Designing an antibody Fv against Bartonella FliL

Target, flagellar protein FliL from Bartonella: MILKKPVAKTSASLIMSDSRMIILPPILTNIMVSEETWIRMEVALVVKSSENISPDMAADISNDFLSFLHQMTIEQVKGPSGLMNLRADLFDSAKIRSNNKISNILISSVVIEQ

Starting Fv, numbered sequentially along each chain: VH: QVQLVQSGAEVKKPGSSVKVSCKASGGTFGRNLVSWVRQAPGQGLEWMGWINPSVGRTNYAQKFQGRVIITADESSNTAYMELNSLKSEDTAVYYCAKAESGGGGGGYAFGFYYLDIWGQGTMVTVSS VL: DIVLTQTPLSLPVSLGDQASISCRSSQSLLTSGGNSRLHWYLQKPGQSPKLLIYKASDRASGVPDRFSGSGSGTDFTLKISRVEAEDLGVYFCSQFFSFLGATFGAGTKLELK

A model of the two together, with the target as the first chain:
Amino acid sequence: MILKKPVAKTSASLIMSDSRMIILPPILTNIMVSEETWIRMEVALVVKSSENISPDMAADISNDFLSFLHQMTIEQVKGPSGLMNLRADLFDSAKIRSNNKISNILISSVVIEQ
Amino acid sequence: QVQLVQSGAEVKKPGSSVKVSCKASGGTFGRNLVSWVRQAPGQGLEWMGWINPSVGRTNYAQKFQGRVIITADESSNTAYMELNSLKSEDTAVYYCAKAESGGGGGGYAFGFYYLDIWGQGTMVTVSS
Amino acid sequence: DIVLTQTPLSLPVSLGDQASISCRSSQSLLTSGGNSRLHWYLQKPGQSPKLLIYKASDRASGVPDRFSGSGSGTDFTLKISRVEAEDLGVYFCSQFFSFLGATFGAGTKLELK
């Protein structure tokens, strides 16, 4: 089953007056429901324009997101609030990892393949 | 109600390892993270890491990375914490703890980021 | 790591006194859902810690209403309106903000004068 979300707008919506976006590499992993079930997530970090996120920090956040997706079940993702819950946990982890330099995350795609 | 029952006190020599068990009694761990927390005599509480018993995935505090191994056996409803290369400063009471099971966490996947069920503690003494 | 600074570290009281314990976080603990993930535990001598307050202000089951928590973001307070003998022990604030893990304050020992 493919879960569809509004895709973040391309160039126009990615350009903010006081903020910039860091597009993370796609995150692809199994989820625990089945070794044959994969989740692929595309996400960007929104950083305040006065702040900087090092490549090491971005990699740490990517690894945190990967580790989190490994914990999830398909029911958690597909449930009535699944994507909203996912976003909330990922965003909070990015805030804490970055010492509050991440102001938002934008999930442009979540795809589950079986 | 679920209770967390830990293995008995241990006396260890420096350089050795200890493995403490934590069994869920009267239920299972559920979908909650199981944390390990230690307390040296007269000192505060120090979080060591958690395990998700459903999938066996862990997260360790940086201080313990490389020395701690947390595992779980779902068939026996038991989690384990192993601490290697013991030093005298590892003398402490070791606790396992988890959130009580309950509804979803107010818009979060795991929901329960607090510890309201604690094991009785396991004293580990490291001395020559 | 998130650092939690508790003050005071020792709080001598007489029974019946009001008591107030402060916890300050090095980073905001306000979640995207609007709750602050700051919790309070009491540890009596020889016992495991016991949850008193979660999410800054919510009392855990069975906790008397003389305990109250307040604050948001970085500054939090635990108050005891009328200290009883059973309230003596060490109070810890704790954060468990996300799946990345928890930390604890150093503790405040509530003891008789």

All structures and binding outcomes here came from prediction, not measurement.

Step 1 combined light-chain F97D and F99R, and the binder was predicted to bind far less tightly. In CDR-L3, F97 had rested against target D92 and I96, and F99 against target D64, F68 and S93. The variant could not be placed reliably. Trading both rings for charges probably removed useful nonpolar packing, and the starting design remained the running best.

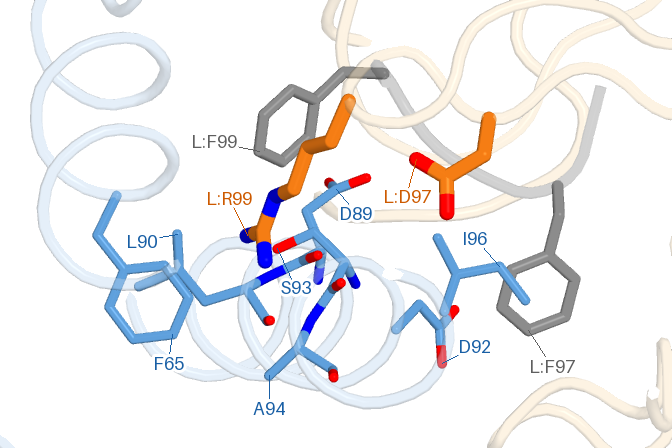
Light-chain F97D and F99R laid onto the earlier pose near target D92, S93 and I96, with old side chains gray, new ones orange and target residues blue. Only one of the repeated predictions is pictured each time, with dashes for its possible hydrogen bonds; the text goes by what most predictions agree on, which may be fewer bonds.

Step 2, heavy-chain R31N and Y108R, left the predicted association about the same as the running best's. N31 in CDR-H1 lost the contact with target Q76. In CDR-H3, Y108 had lain against target A88, D89 and D92, hydrogen-bonding to D92, whereas R108 formed salt bridges with both aspartates. Hydrogen bonds from heavy-chain N52 to target Q71 and heavy-chain Y113 to target D89 disappeared, perhaps offsetting that gain. Neither change was kept.

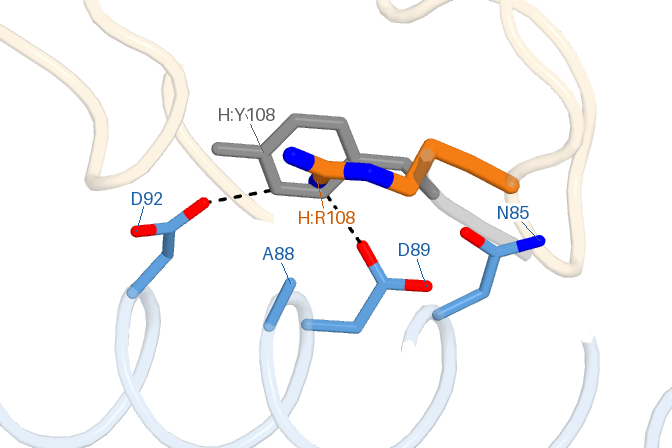
Heavy-chain Y108R near target A88, D89 and D92.

In step 3, light-chain T31K was predicted to weaken binding greatly and was dropped. T31 in CDR-L1 had only grazed target D92 and K95, and the variant had no dependable pose. Such light contacts did not explain the loss, though a long, positive lysine may have been crowded or repelled by target K95.

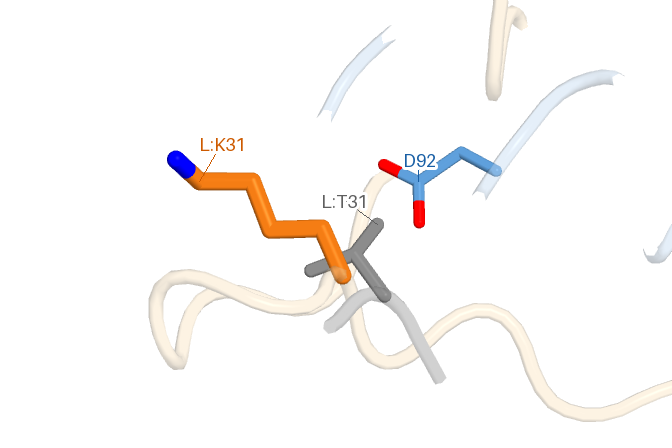
Light-chain T31K near target D92.

Step 4 paired heavy-chain Y108L with light-chain F97G, and the variant fell far below the running best in predicted binding. Its position on the target was uncertain. Leucine could not supply the tyrosine's hydrogen bond to target D92, and glycine left no side chain to cover target I96. Either loss could have mattered, and both changes were discarded.

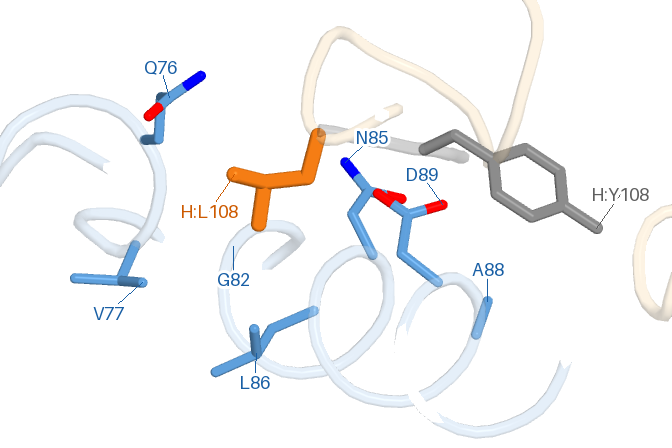
Heavy-chain Y108L near target N85, A88 and D89.

Step 5 introduced light-chain F97H and S98Y, and the modelled complex formed less readily than the running best's. No trustworthy pose emerged. Histidine put a more polar ring where F97 had met target I96, and tyrosine may have been too bulky where S98 had sat against target S93. The pair was not kept.

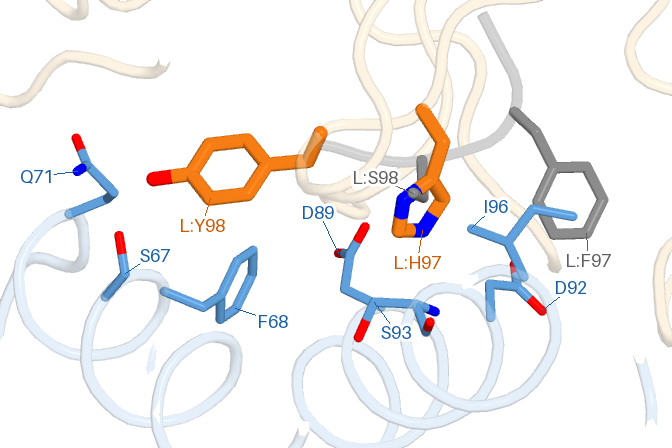
Light-chain F97H and S98Y laid onto the earlier pose near target D92, S93 and I96.

With heavy-chain F110Y and light-chain L100E in step 6, the binder was expected to bind far less tightly. F110 in CDR-H3 had contacted target F68 and Q71, and L100 in CDR-L3 target D64, S93 and I96. The variant found no convincing placement. Both changes added polarity to packed positions, and the glutamate may have been repelled by target D64. The starting design stayed in place.

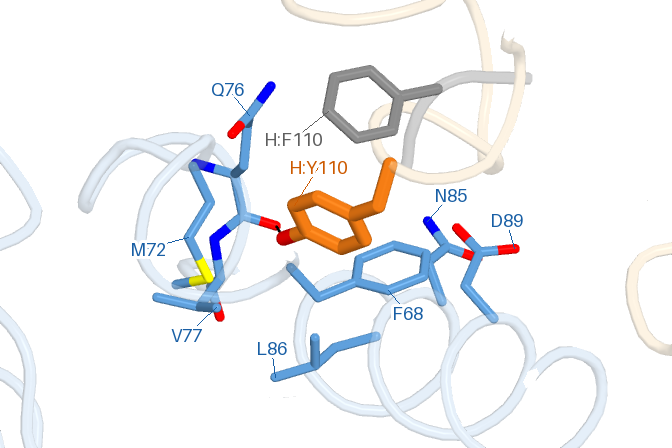
Heavy-chain F110Y near target F68, M72 and Q76.

In step 7, light-chain R37M greatly strengthened the predicted association and became the running best. R37 in CDR-L1 had only brushed target D92, and M37 made no consistent contact, so its own contacts did not explain the gain. The pose shifted, however. In CDR-H2, heavy-chain N52, V55 and R57 gained packing against target Q71, H70 and S67, respectively. Heavy-chain Y113 lost its hydrogen bond to target D89, and light-chain I2 and Q27 stopped packing against target I96. A neutral side chain may have let the loops settle better.

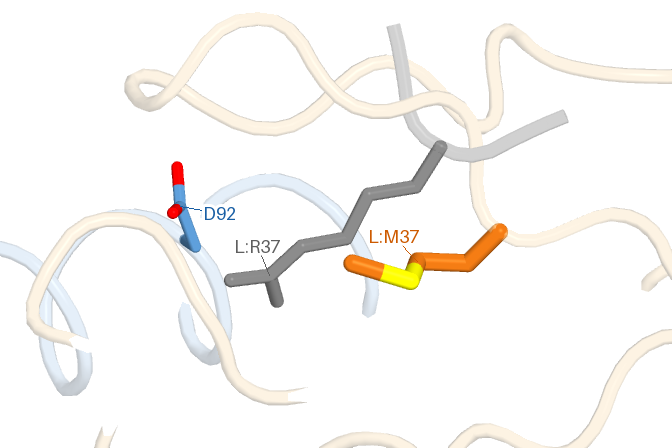
Light-chain R37M near target D92.

Step 8, heavy-chain G111L with light-chain S98M, was predicted to strengthen binding, and both changes were carried forward. G111 in CDR-H3 had scarcely reached target F68, whereas L111 nestled against target F68, D89 and S93. S98 had by then lost its contact, and M98 only skimmed target Q71. Some CDR-H2 contacts with target H70 and Q71 were lost. Leucine filling empty space was the likelier cause, but it was not tested alone.

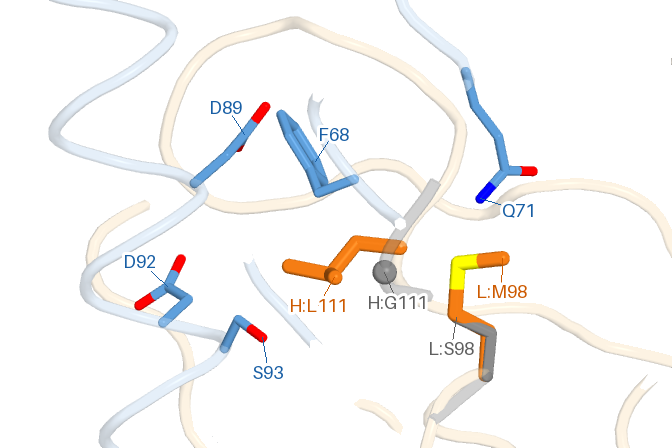
Heavy-chain G111L and light-chain S98M near target F68, Q71, D89 and S93.

Carrying heavy-chain G106D and Y108R, the step 9 variant roughly matched the running best in predicted binding. The G106 backbone had hydrogen-bonded to target D89. Y108 had by then moved against target M72, Q76, N85 and D89, with a hydrogen bond to the Q76 backbone. Neither new residue held a lasting contact, suggesting that this stretch of CDR-H3 was not essential in the shifted pose. The changes were set aside.

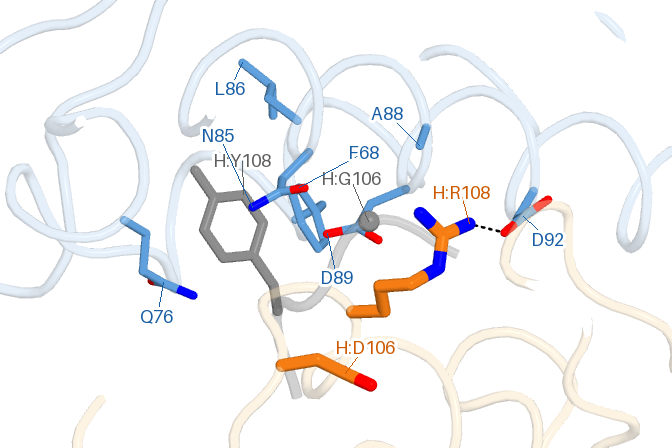
Heavy-chain G106D and Y108R near target Q76, N85 and D89.

Step 10 brought heavy-chain F110L and light-chain L100I, and the modelled complex formed about as readily as before. F110 had spanned target F68, Q71, M72 and Q76, while L110 retained only F68. I100 leaned on target R97 as L100 had. These nonpolar replacements seemed tolerated but were not adopted.

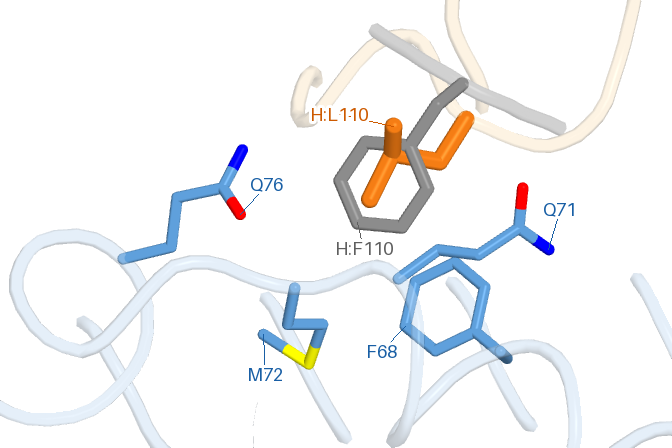
Heavy-chain F110L near target F68, Q71, M72 and Q76.

With light-chain S28M and F99M in step 11, the binder was predicted to bind less tightly. Position 28 in CDR-L1 stayed in marginal contact with target I96. M99 reached target D64, S67 and F68 as F99 had, but the backbone hydrogen bond to target R97 was gone. A rigid ring may have held CDR-L3 better than flexible methionine, although S28M could also have contributed. Both were dropped.

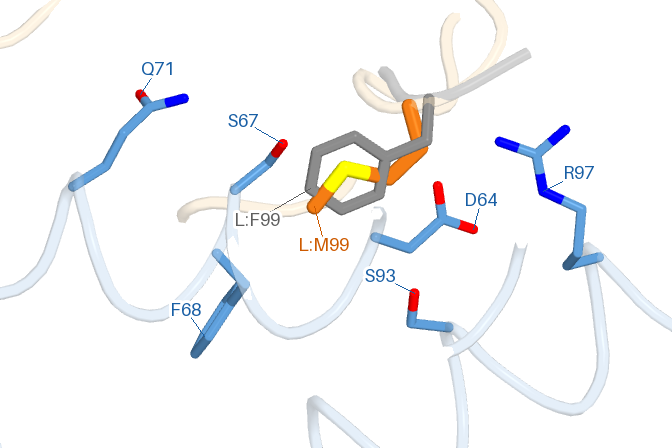
Light-chain F99M near target D64, S67, F68 and R97.

In step 12, light-chain F97S weakened the predicted association and was not kept. F97 had covered target S93, I96 and R97, whereas serine only just reached I96. Light-chain L100 picked up contact with target I96, but heavy-chain L111 lost target F68 and D89. The ring therefore seemed to help seat both chains, in keeping with the earlier losses involving aspartate, glycine and histidine here.

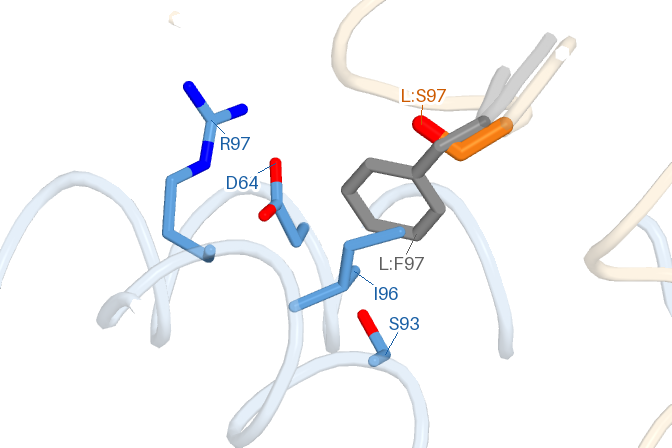
Light-chain F97S near target S93, I96 and R97.

Step 13, heavy-chain G107L, was predicted to leave binding essentially unchanged. G107 in CDR-H3 had been at the fringe of target D89, and leucine settled against target N85. A nonpolar side chain beside this polar residue presumably had little to gain, and glycine was retained.

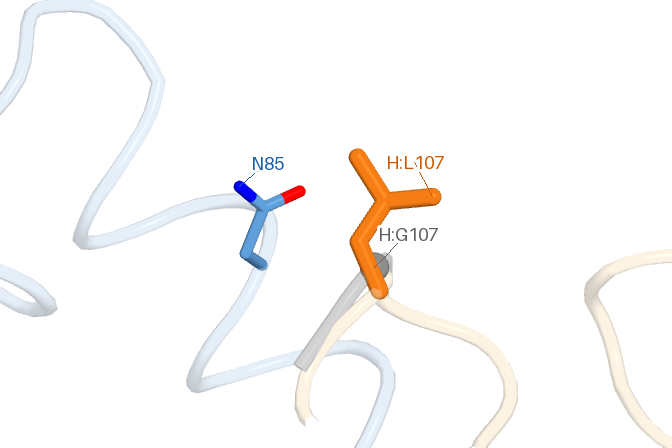
Heavy-chain G107L near target N85.

In step 14, heavy-chain Y108R and F110L together came out about level with the running best in predicted binding. R108 preserved the hydrogen bond to the target Q76 backbone and the contacts with Q76 and N85, but not those with M72 and D89. L110 only glanced off target F68 and Q76. Neither ring appeared necessary in this pose, and the running best stood.

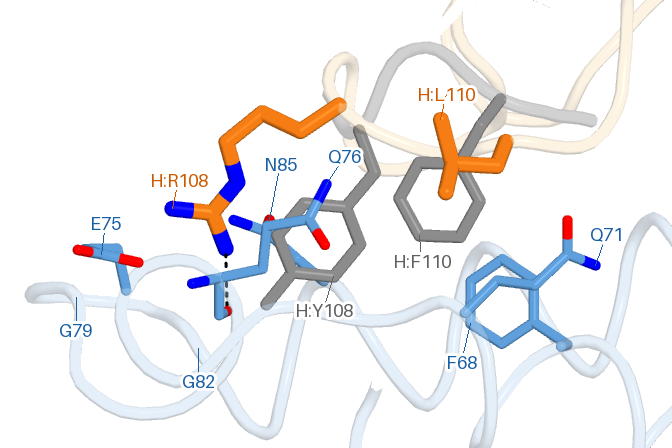
Heavy-chain Y108R and F110L near target F68, Q76 and N85.

Step 15 combined heavy-chain R31Y with light-chain G33R, and the modelled complex formed more readily than the running best's. Y31 lay against target M32, as R31 had. G33 in CDR-L1 had hardly met target D92, whereas R33 hydrogen-bonded to target N85 and formed a salt bridge with D89. Heavy-chain V55 gained contact with target Q71, while heavy-chain Y108 lost target N85 and heavy-chain F110 lost target F68. The new charge pair was a plausible cause, though tyrosine may also have suited the methionine better. Both changes were kept.

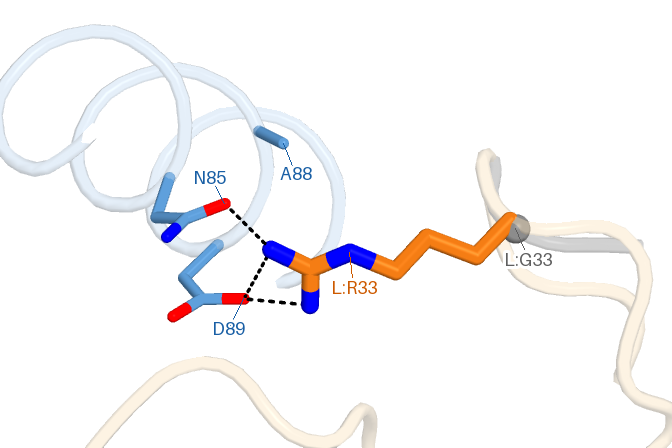
Light-chain G33R near target N85, A88 and D89.

This was the best design overall, with a confidently modelled interface and far stronger predicted binding than the start. It carried heavy-chain R31Y and G111L and light-chain G33R, R37M and S98M.

Final sequence: VH: QVQLVQSGAEVKKPGSSVKVSCKASGGTFGYNLVSWVRQAPGQGLEWMGWINPSVGRTNYAQKFQGRVIITADESSNTAYMELNSLKSEDTAVYYCAKAESGGGGGGYAFLFYYLDIWGQGTMVTVSS VL: DIVLTQTPLSLPVSLGDQASISCRSSQSLLTSRGNSMLHWYLQKPGQSPKLLIYKASDRASGVPDRFSGSGSGTDFTLKISRVEAEDLGVYFCSQFFMFLGATFGAGTKLELK

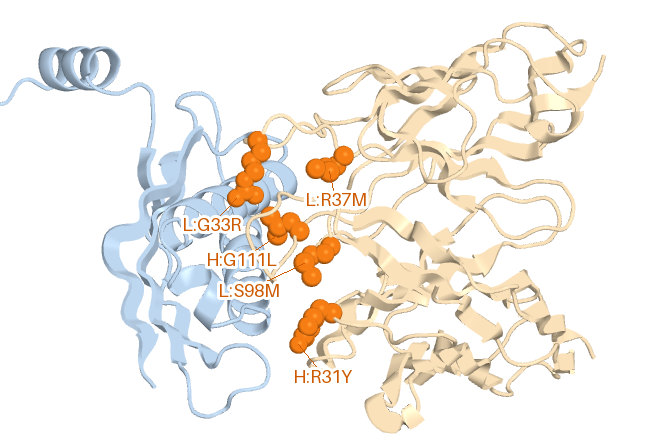
The whole final complex, with the target pale blue, the binder pale orange and side chains that differ from the start as orange spheres.

The predictions favored nonpolar coverage of the target's helical face. That meant phenylalanine at light-chain 97 against target S93, I96 and R97, and at light-chain 99 against target D64, S67 and F68. Heavy-chain L111 filled the space by target F68, D89 and S93, with heavy-chain F112 against target D92 and I96. Polar partners complemented this packing: light-chain R33 for target N85 and D89, light-chain S32 for target D92, and heavy-chain N52 and R57 for target Q71 and S67. Heavy-chain Y31, V55 and Y108 covered target M32.

Methionine was favored over arginine at light-chain 37, apparently through its effect on the pose. The predictions argued against lysine at light-chain 31 and small or polar residues at light-chain 97 and, from paired changes only, against replacing light-chain F99 or putting an acid at light-chain 100. Heavy-chain 106, 107, 108 and 110 tolerated several changes in the shifted pose without predicted gain, so an added contact or a positive charge near the target's aspartates was not enough in itself.